User: The target is a PEP-CTERM protein-sorting domain-containing protein from Burkholderiales, and the binder is a 66-residue minibinder.

Target sequence: MAAHGSAHATAGVWDSAALGYSGNGSNSANAWITTPGAGNSYAEWNVILSYPTDNTPDIAGAGTLTELTGGAFPTSGGNIYGLGGPTSFQVDLAGSTTGLWEVYLRVGTQGSIALEEATLNGVSATRVLTYDNVITGGFGGAEQESLWKWTLAGTGNWVFNFGASAAHMSLDQIAVYAVQQAPAVPEPQTWALMGAGLGAMALVRRRRQAR

Starting binder: MKEKVKEAIEKIKKNMKKHGKKGHLPDKYKINDKLVVAGIFNLLTDKIVVQIVDGDKSTIFSVGLD

Folding the sequences together gives this model.
Amino acid sequence: MAAHGSAHATAGVWDSAALGYSGNGSNSANAWITTPGAGNSYAEWNVILSYPTDNTPDIAGAGTLTELTGGAFPTSGGNIYGLGGPTSFQVDLAGSTTGLWEVYLRVGTQGSIALEEATLNGVSATRVLTYDNVITGGFGGAEQESLWKWTLAGTGNWVFNFGASAAHMSLDQIAVYAVQQAPAVPEPQTWALMGAGLGAMALVRRRRQAR
Amino acid sequence: MKEKVKEAIEKIKKNMKKHGKKGHLPDKYKINDKLVVAGIFNLLTDKIVVQIVDGDKSTIFSVGLD
């Protein structure tokens, strides 16, 4: 039996391609991951009404979103808007102390764009844009969906950091998803079989050398 | 010039009253090539944050919806 299967996040439709962001795009965004799978962690914010901390994701379990600069504010549209400067965000998601995980951060923004790098537990990744469209509303810029991916061992908590490249980024939605991968370390019985296999390889070497 | 800025602010207020306070981005009114007035509703203060951009200068303040 394969270890835990995963409902992998794909570079596909989330909101921008389906709904468009222009004007008062709906805060009734489609869930990114509808079936996260047993043992995986997921949180999604679509309507962000608490500031500087929102600990009530709109979809799924426990997670905390915090804006770190203190210079932004929640809009009545359910976004966090950075008027005076670039924003900086932290997301906390509960994790496991064991296992190898594929971990995703996906962010929808309008206006100024997100920085290309984000970190998970201090480890950097560079985003892939899964949607990118020029806008004329507000101060211009882009409608974007950004996706970061990491493969990391679990340490008990997932801490994401990402931010805006400039003032005027409107943070529309965020999803974080951690998916367990197959175990990398063999079980004790497997170590015994590996020992038998290494013995057989040594025997094969001796036969090759005699030839 | 002050009159045109006041008119832009009143248009922002009227638009928010007519269409609700909802928005992902500021309402922006360009008065001329260098002068822009924008507003966006701040849920924490129940006020419109207004930004006046005049060339390289920027002024930010808040006004009530009424």

How does this design sit on the target?

Model: The binder's loop from K21 to P26 hydrogen-bonds to target T75, S76, N79 and S170 and rests against Y81, Q110, G137 and F139. Its strands cover target F73, Y81, L83 and F139, while a second loop, carrying L43 and L44, meets target P74 and Y51. All structures and binding changes here are computed predictions, not experimental observations.

User: If we introduce I40T, should we expect the binder to improve?

Model: No, expect a large decline. I40, on the binder's second strand, lies against target F73, T75 and Y81, and with threonine the binder cannot be placed reliably. A smaller, polar side chain probably covers those aromatic rings poorly. The starting design remains the baseline, the best design so far, on which each variant is built.

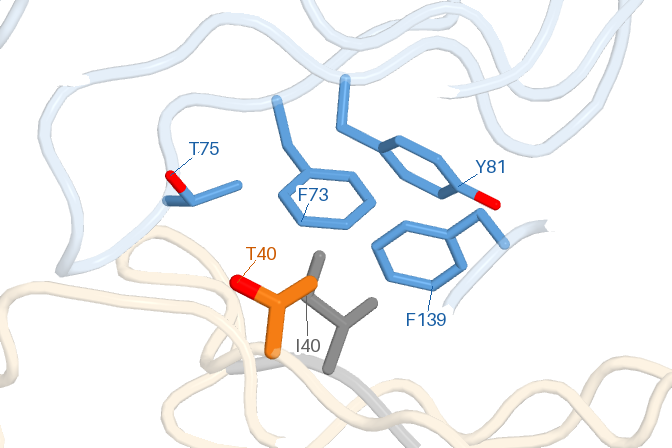
I40T with target F73, T75, Y81 and F139, showing the old side chain in gray, the new in orange and target residues in blue. Here and below, any dashes link polar atoms that lie close in one sampled model; the text follows the consensus of the predictions, so the two can differ.

User: Say whether N42Y hurts or helps binding.

Model: It is predicted to hurt badly. N42, further along the same strand, touches target F73, while the tyrosine variant has no dependable binding arrangement. An aromatic partner can suit phenylalanine, but there may be too little room here.

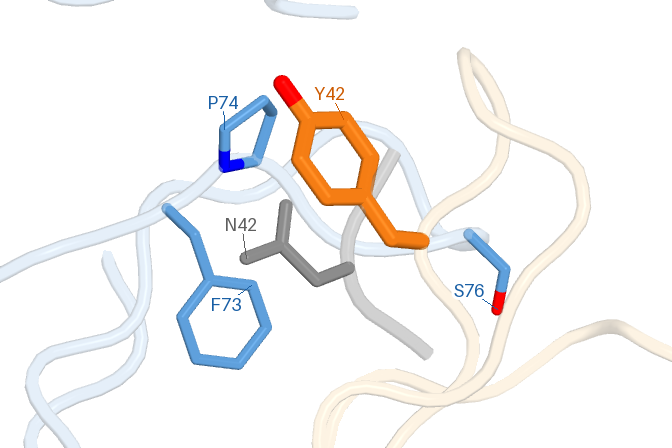
N42Y beside target F73, P74 and S76.

User: Would H24L be worth keeping?

Model: No, predicted binding falls sharply. H24, in the binder's first contact loop, touches target G25, N79 and Q110, and hydrogen-bonds to N79 and, through backbone, to S170. With leucine, no convincing complex emerges. A branched aliphatic group may be a poor match for these polar surroundings.

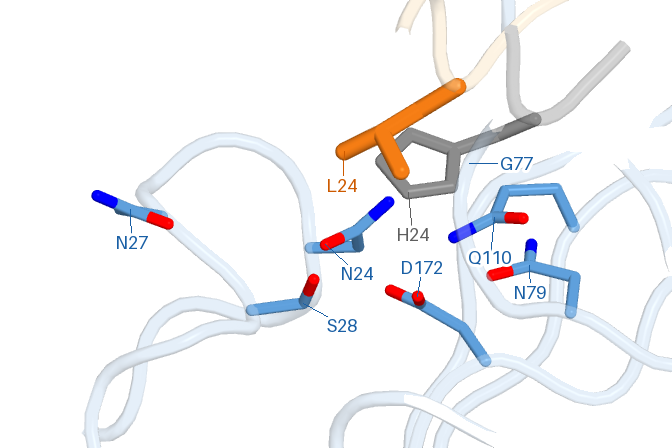
H24L among target N24, N79, Q110 and D172.

User: Should we expect an improvement from K28V?

Model: Yes, an improvement is expected. K28, on the binder's first strand, touches target G138 and hydrogen-bonds to its backbone. Valine gives up that bond but meets both G138 and F139, plausibly a better hydrophobic fit. Elsewhere, binder Q51 gains a hydrogen bond to target H168, and binder I60 leaves target L83. K28V joins the baseline.

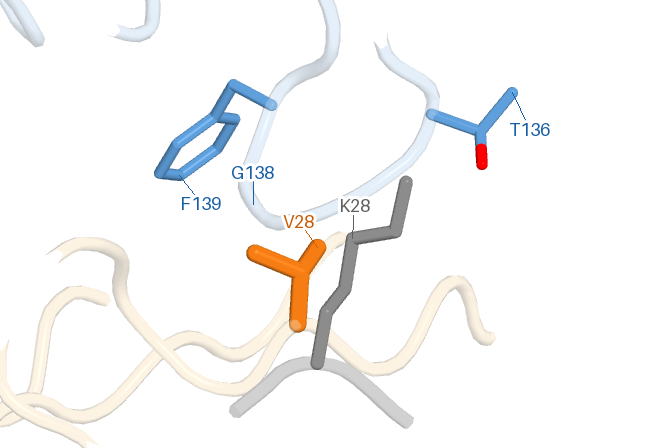
K28V near target T136, G138 and F139.

User: Does K22M hurt or help?

Model: Neither, according to the prediction. In the new baseline, binder loop residue K22 only grazes target S76, whereas M22 has a backbone hydrogen bond to it. Such a bond needs no particular side chain, which may explain the tolerance. K22 stays.

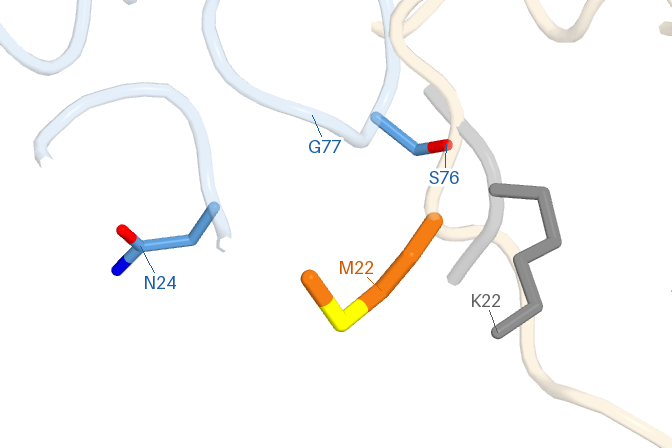
K22M alongside target N24, S76 and G77.

User: If Q51L were adopted, would it be worth keeping?

Model: No, modelled binding declines. Q51, on the binder's third strand, rests on target L83 and hydrogen-bonds to H168. Leucine keeps L83 and adds F139, while binder F41 and I60 pick up target S76 and L83, respectively. The extra packing apparently cannot repay the lost hydrogen bond.

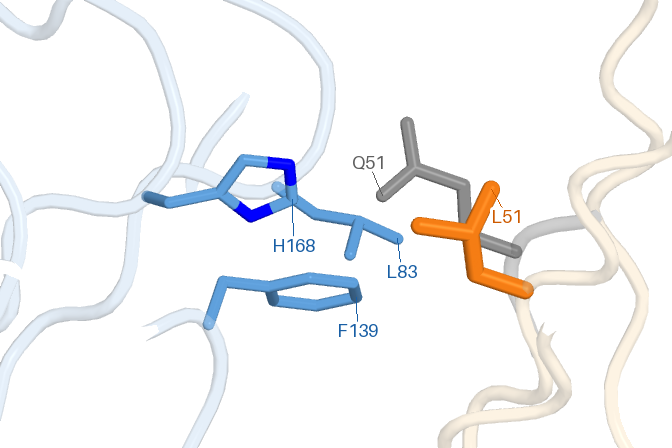
Q51L with target L83, F139 and H168.

User: If we introduce H24F, should the binder improve?

Model: No, expect no meaningful change. Phenylalanine loses the hydrogen bond to target N79 but lies against N79 and Q110 and preserves the backbone bond to S170. Binder L43 also gains contact with target T75 and S76. The N79 bond therefore seems dispensable, so its loss alone is unlikely to explain H24L. The baseline keeps H24.

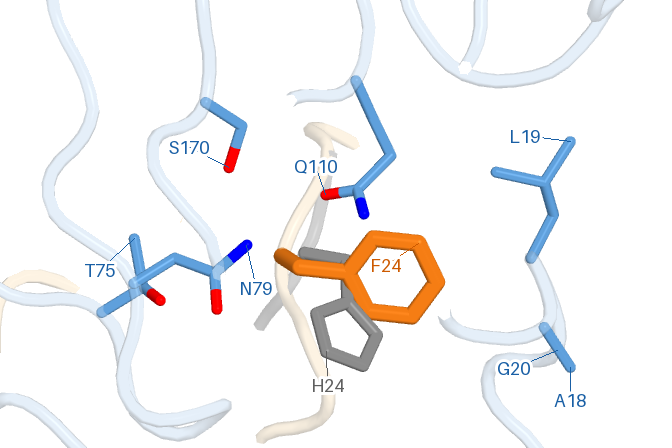
H24F near target T75, N79, Q110 and S170.

User: Say whether V49I hurts or helps.

Model: It hurts predicted binding. V49, on the binder's third strand, touches target F73 and L83, but isoleucine retains only F73. Binder H24 gains target G77 and binder I60 regains L83, yet the bond from binder Q51 to target H168 disappears. The added bulk may shift how the strand sits.

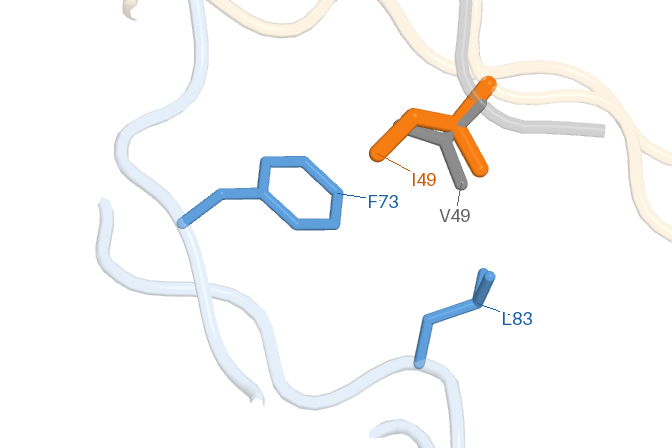
V49I beside target F73 and L83.

User: Is Q51R a change to keep?

Model: No, computed binding drops steeply. Where glutamine meets target L83 and H168, arginine leaves the binder without a trustworthy placement. It can donate hydrogen bonds, but its length and positive charge probably suit this partly hydrophobic spot poorly.

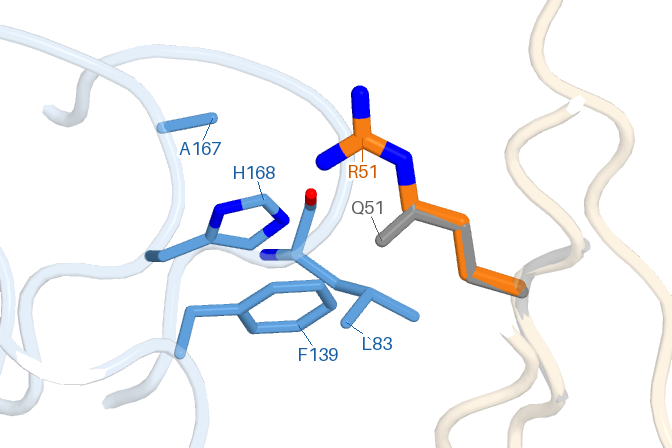
Q51R laid onto the earlier design's pose, with target L83, F139, A167 and H168.

User: Should we expect H24R to improve the binder?

Model: No, expect about the same binding. Arginine trades the hydrogen bond to target N79 for one to S28 and a salt bridge with D172, keeping the N79 packing and the S170 backbone bond. Histidine, phenylalanine and arginine all carry a flat group that leucine lacks, so shape may matter most here. H24 stays.

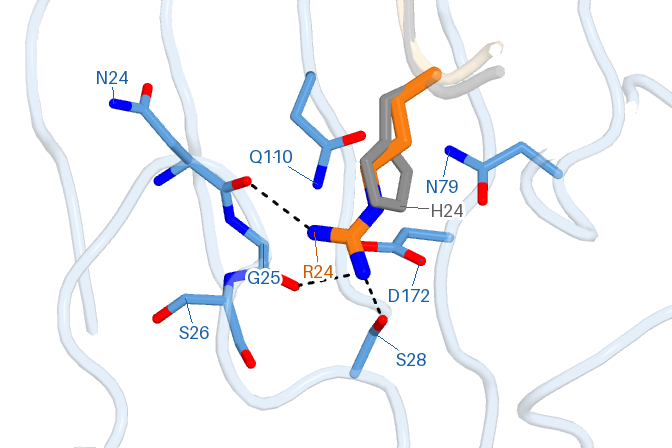
H24R among target S28, N79, Q110 and D172.

User: Does G23L hurt or help binding?

Model: It is predicted to hurt. Binder G23 has a backbone hydrogen bond to target T75, whereas leucine merely brushes target N24, T75 and G77. Along the loop, binder H24 gains target G77 and binder P26 loses target G138, suggesting that the larger residue displaces its neighbours.

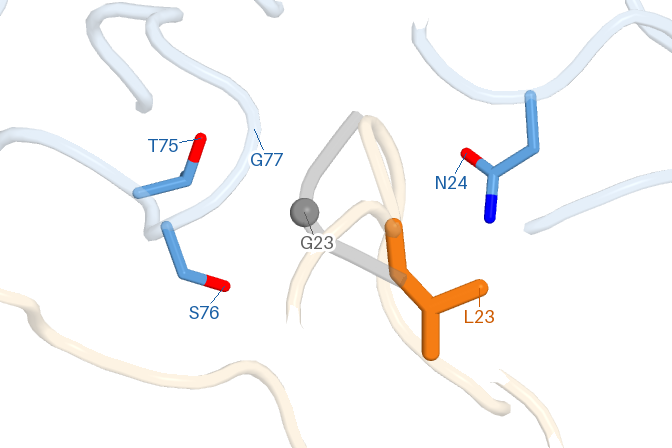
G23L with target N24, T75, S76 and G77.

User: Would L44F be worth adopting?

Model: No, predicted binding is far weaker. L44, in the binder's second contact loop, spans target Y51 and P74, but phenylalanine touches only P74. The rigid ring presumably cannot settle against both as leucine does.

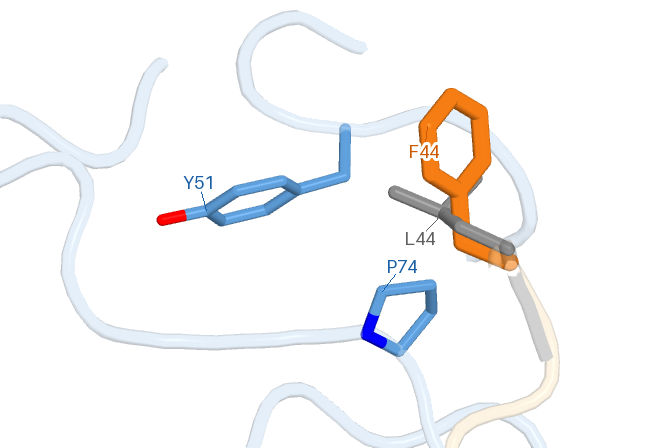
L44F next to target Y51 and P74.

User: If we introduce A38W, should we expect a gain?

Model: No, expect a large loss. A38, on the binder's second strand, touches target F139. Tryptophan also reaches Y81 and H168, and binder I60 regains target L83. However, binder L25, L44 and Q51 lose their packing against target G137, Y51 and L83, respectively. The big ring seems to wedge the wider interface apart.

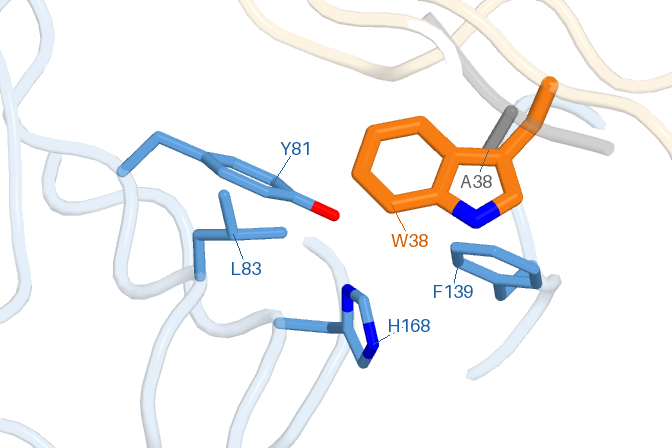
A38W among target Y81, L83, F139 and H168.

User: Say whether L25V hurts or helps.

Model: It hurts greatly in the prediction. From the binder's first contact loop, L25 reaches target Q110, I135 and G137, while valine meets only G137 and G138. Binder P26 also swaps its packing against G138 for a bond between their backbones. Valine is probably too short to fill the space toward target Q110 and I135.

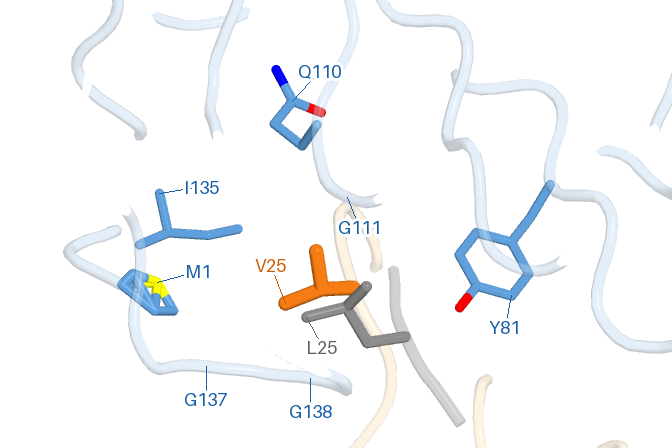
L25V near target Q110, I135, G137 and G138.

User: If Q51F were adopted, would it earn its place?

Model: No, modelled binding declines. Phenylalanine lies against target L83, F139 and H168 but cannot make glutamine's hydrogen bond to H168. Binder L43 and I60 gain target S76 and L83, respectively, and binder P26 loses target G138. As with leucine, more hydrophobic contact appears a poor exchange for the amide.

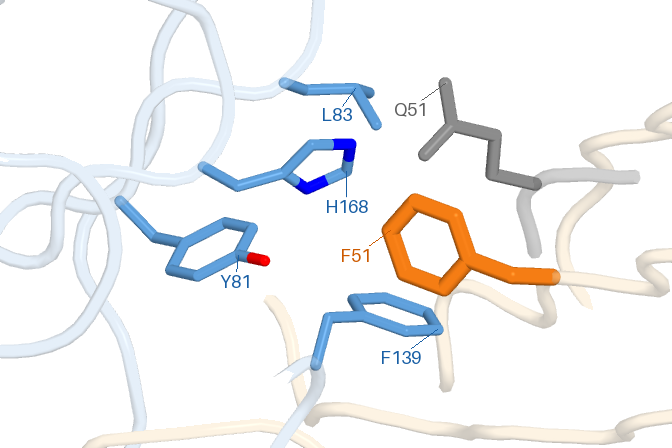
Q51F with target Y81, L83, F139 and H168.

User: Should we expect the binder to improve with G23P?

Model: No, expect little difference. Proline loses glycine's backbone bond to target T75 and only skims G25, T75, S76 and G77, while binder I60 regains target L83. Since G23L loses that bond too, the distinction may be that compact proline disturbs the loop less. The baseline keeps glycine.

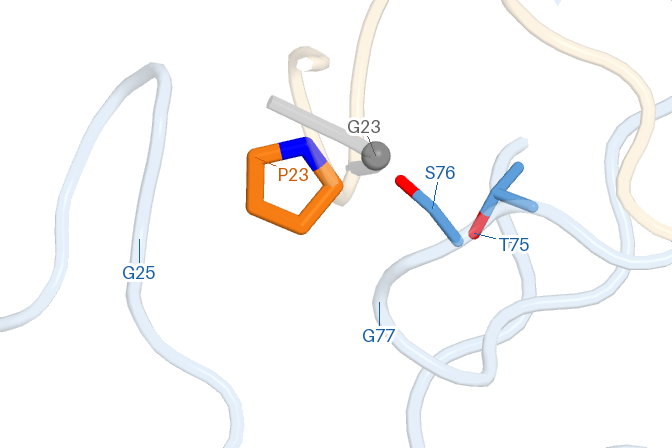
G23P beside target G25, T75, S76 and G77.

User: Does V49N hurt or help?

Model: It helps predicted binding. Asparagine keeps valine's contact with target F73 and drops L83, as isoleucine does, but here binder Q51 holds its bond to target H168. Binder G23 also gains a backbone bond to target S76, and binder L43 settles against target T75 and S76. The local contacts do not explain the gain, which may come from better seating of the loops. V49N joins the baseline.

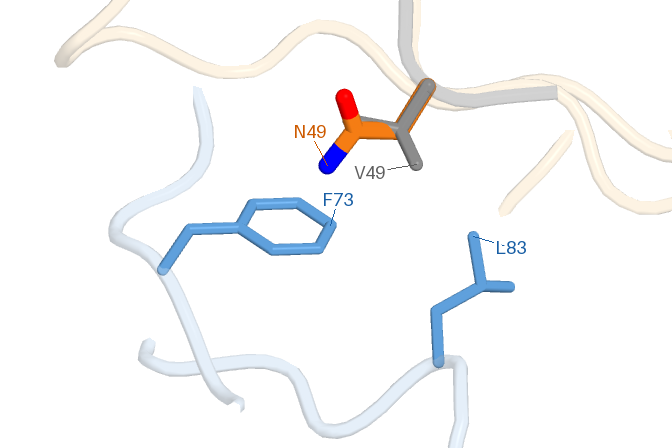
V49N next to target F73 and L83.

User: Would L43W be worth keeping?

Model: Not especially, since computed binding barely changes. Binder loop residue L43 rests on target P74, T75 and S76. Tryptophan exchanges T75 for target L49, and binder G23 loses its bond to S76. The bond between the backbones of binder position 43 and target P74 survives, perhaps explaining the tolerance. L43 stays.

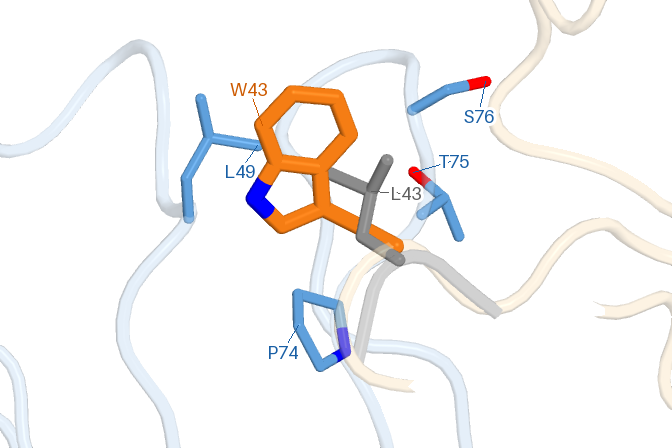
L43W with target L49, P74, T75 and S76.

User: Which design is best overall?

Model: The one carrying K28V and V49N. It is predicted to bind far better than the starting design, and its interface is modelled with confidence.

Final binder: MKEKVKEAIEKIKKNMKKHGKKGHLPDVYKINDKLVVAGIFNLLTDKINVQIVDGDKSTIFSVGLD

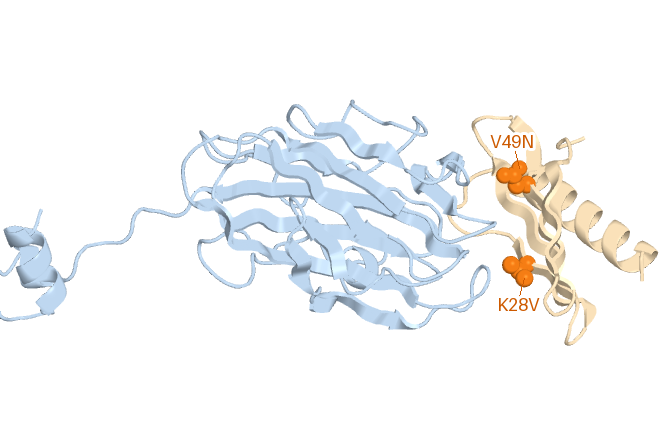
The whole final complex, with the target in pale blue, the binder in pale orange and the side chains from K28V and V49N as orange spheres.

User: What does this target want from a binder?

Model: The predictions favor closely fitted hydrophobic side chains: binder I40 against target F73, T75 and Y81, binder L44 across target Y51 and P74, and binder L25 reaching target Q110 and G137. Beside target F139, they favor a small alanine at binder position 38 and valine over lysine at 28.

On the binder's third strand they prefer neutral amides, with N49 beside target F73 and Q51 hydrogen-bonding to target H168. Backbone bonds hold the binder's loops along target P74 to G77. Within those loops, position 23 accepts compact glycine or proline, 24 accepts histidine, phenylalanine or arginine, and 22 and 43 tolerate methionine and tryptophan, respectively, without benefit.

The predictions argue against large aromatics at binder positions 38, 42 and 44, threonine at 40, valine at 25, leucine at 23 or 24, isoleucine at 49, and leucine, phenylalanine or arginine at 51. Extra contact at one position is no sign of better predicted binding if the rest of the interface loses its fit.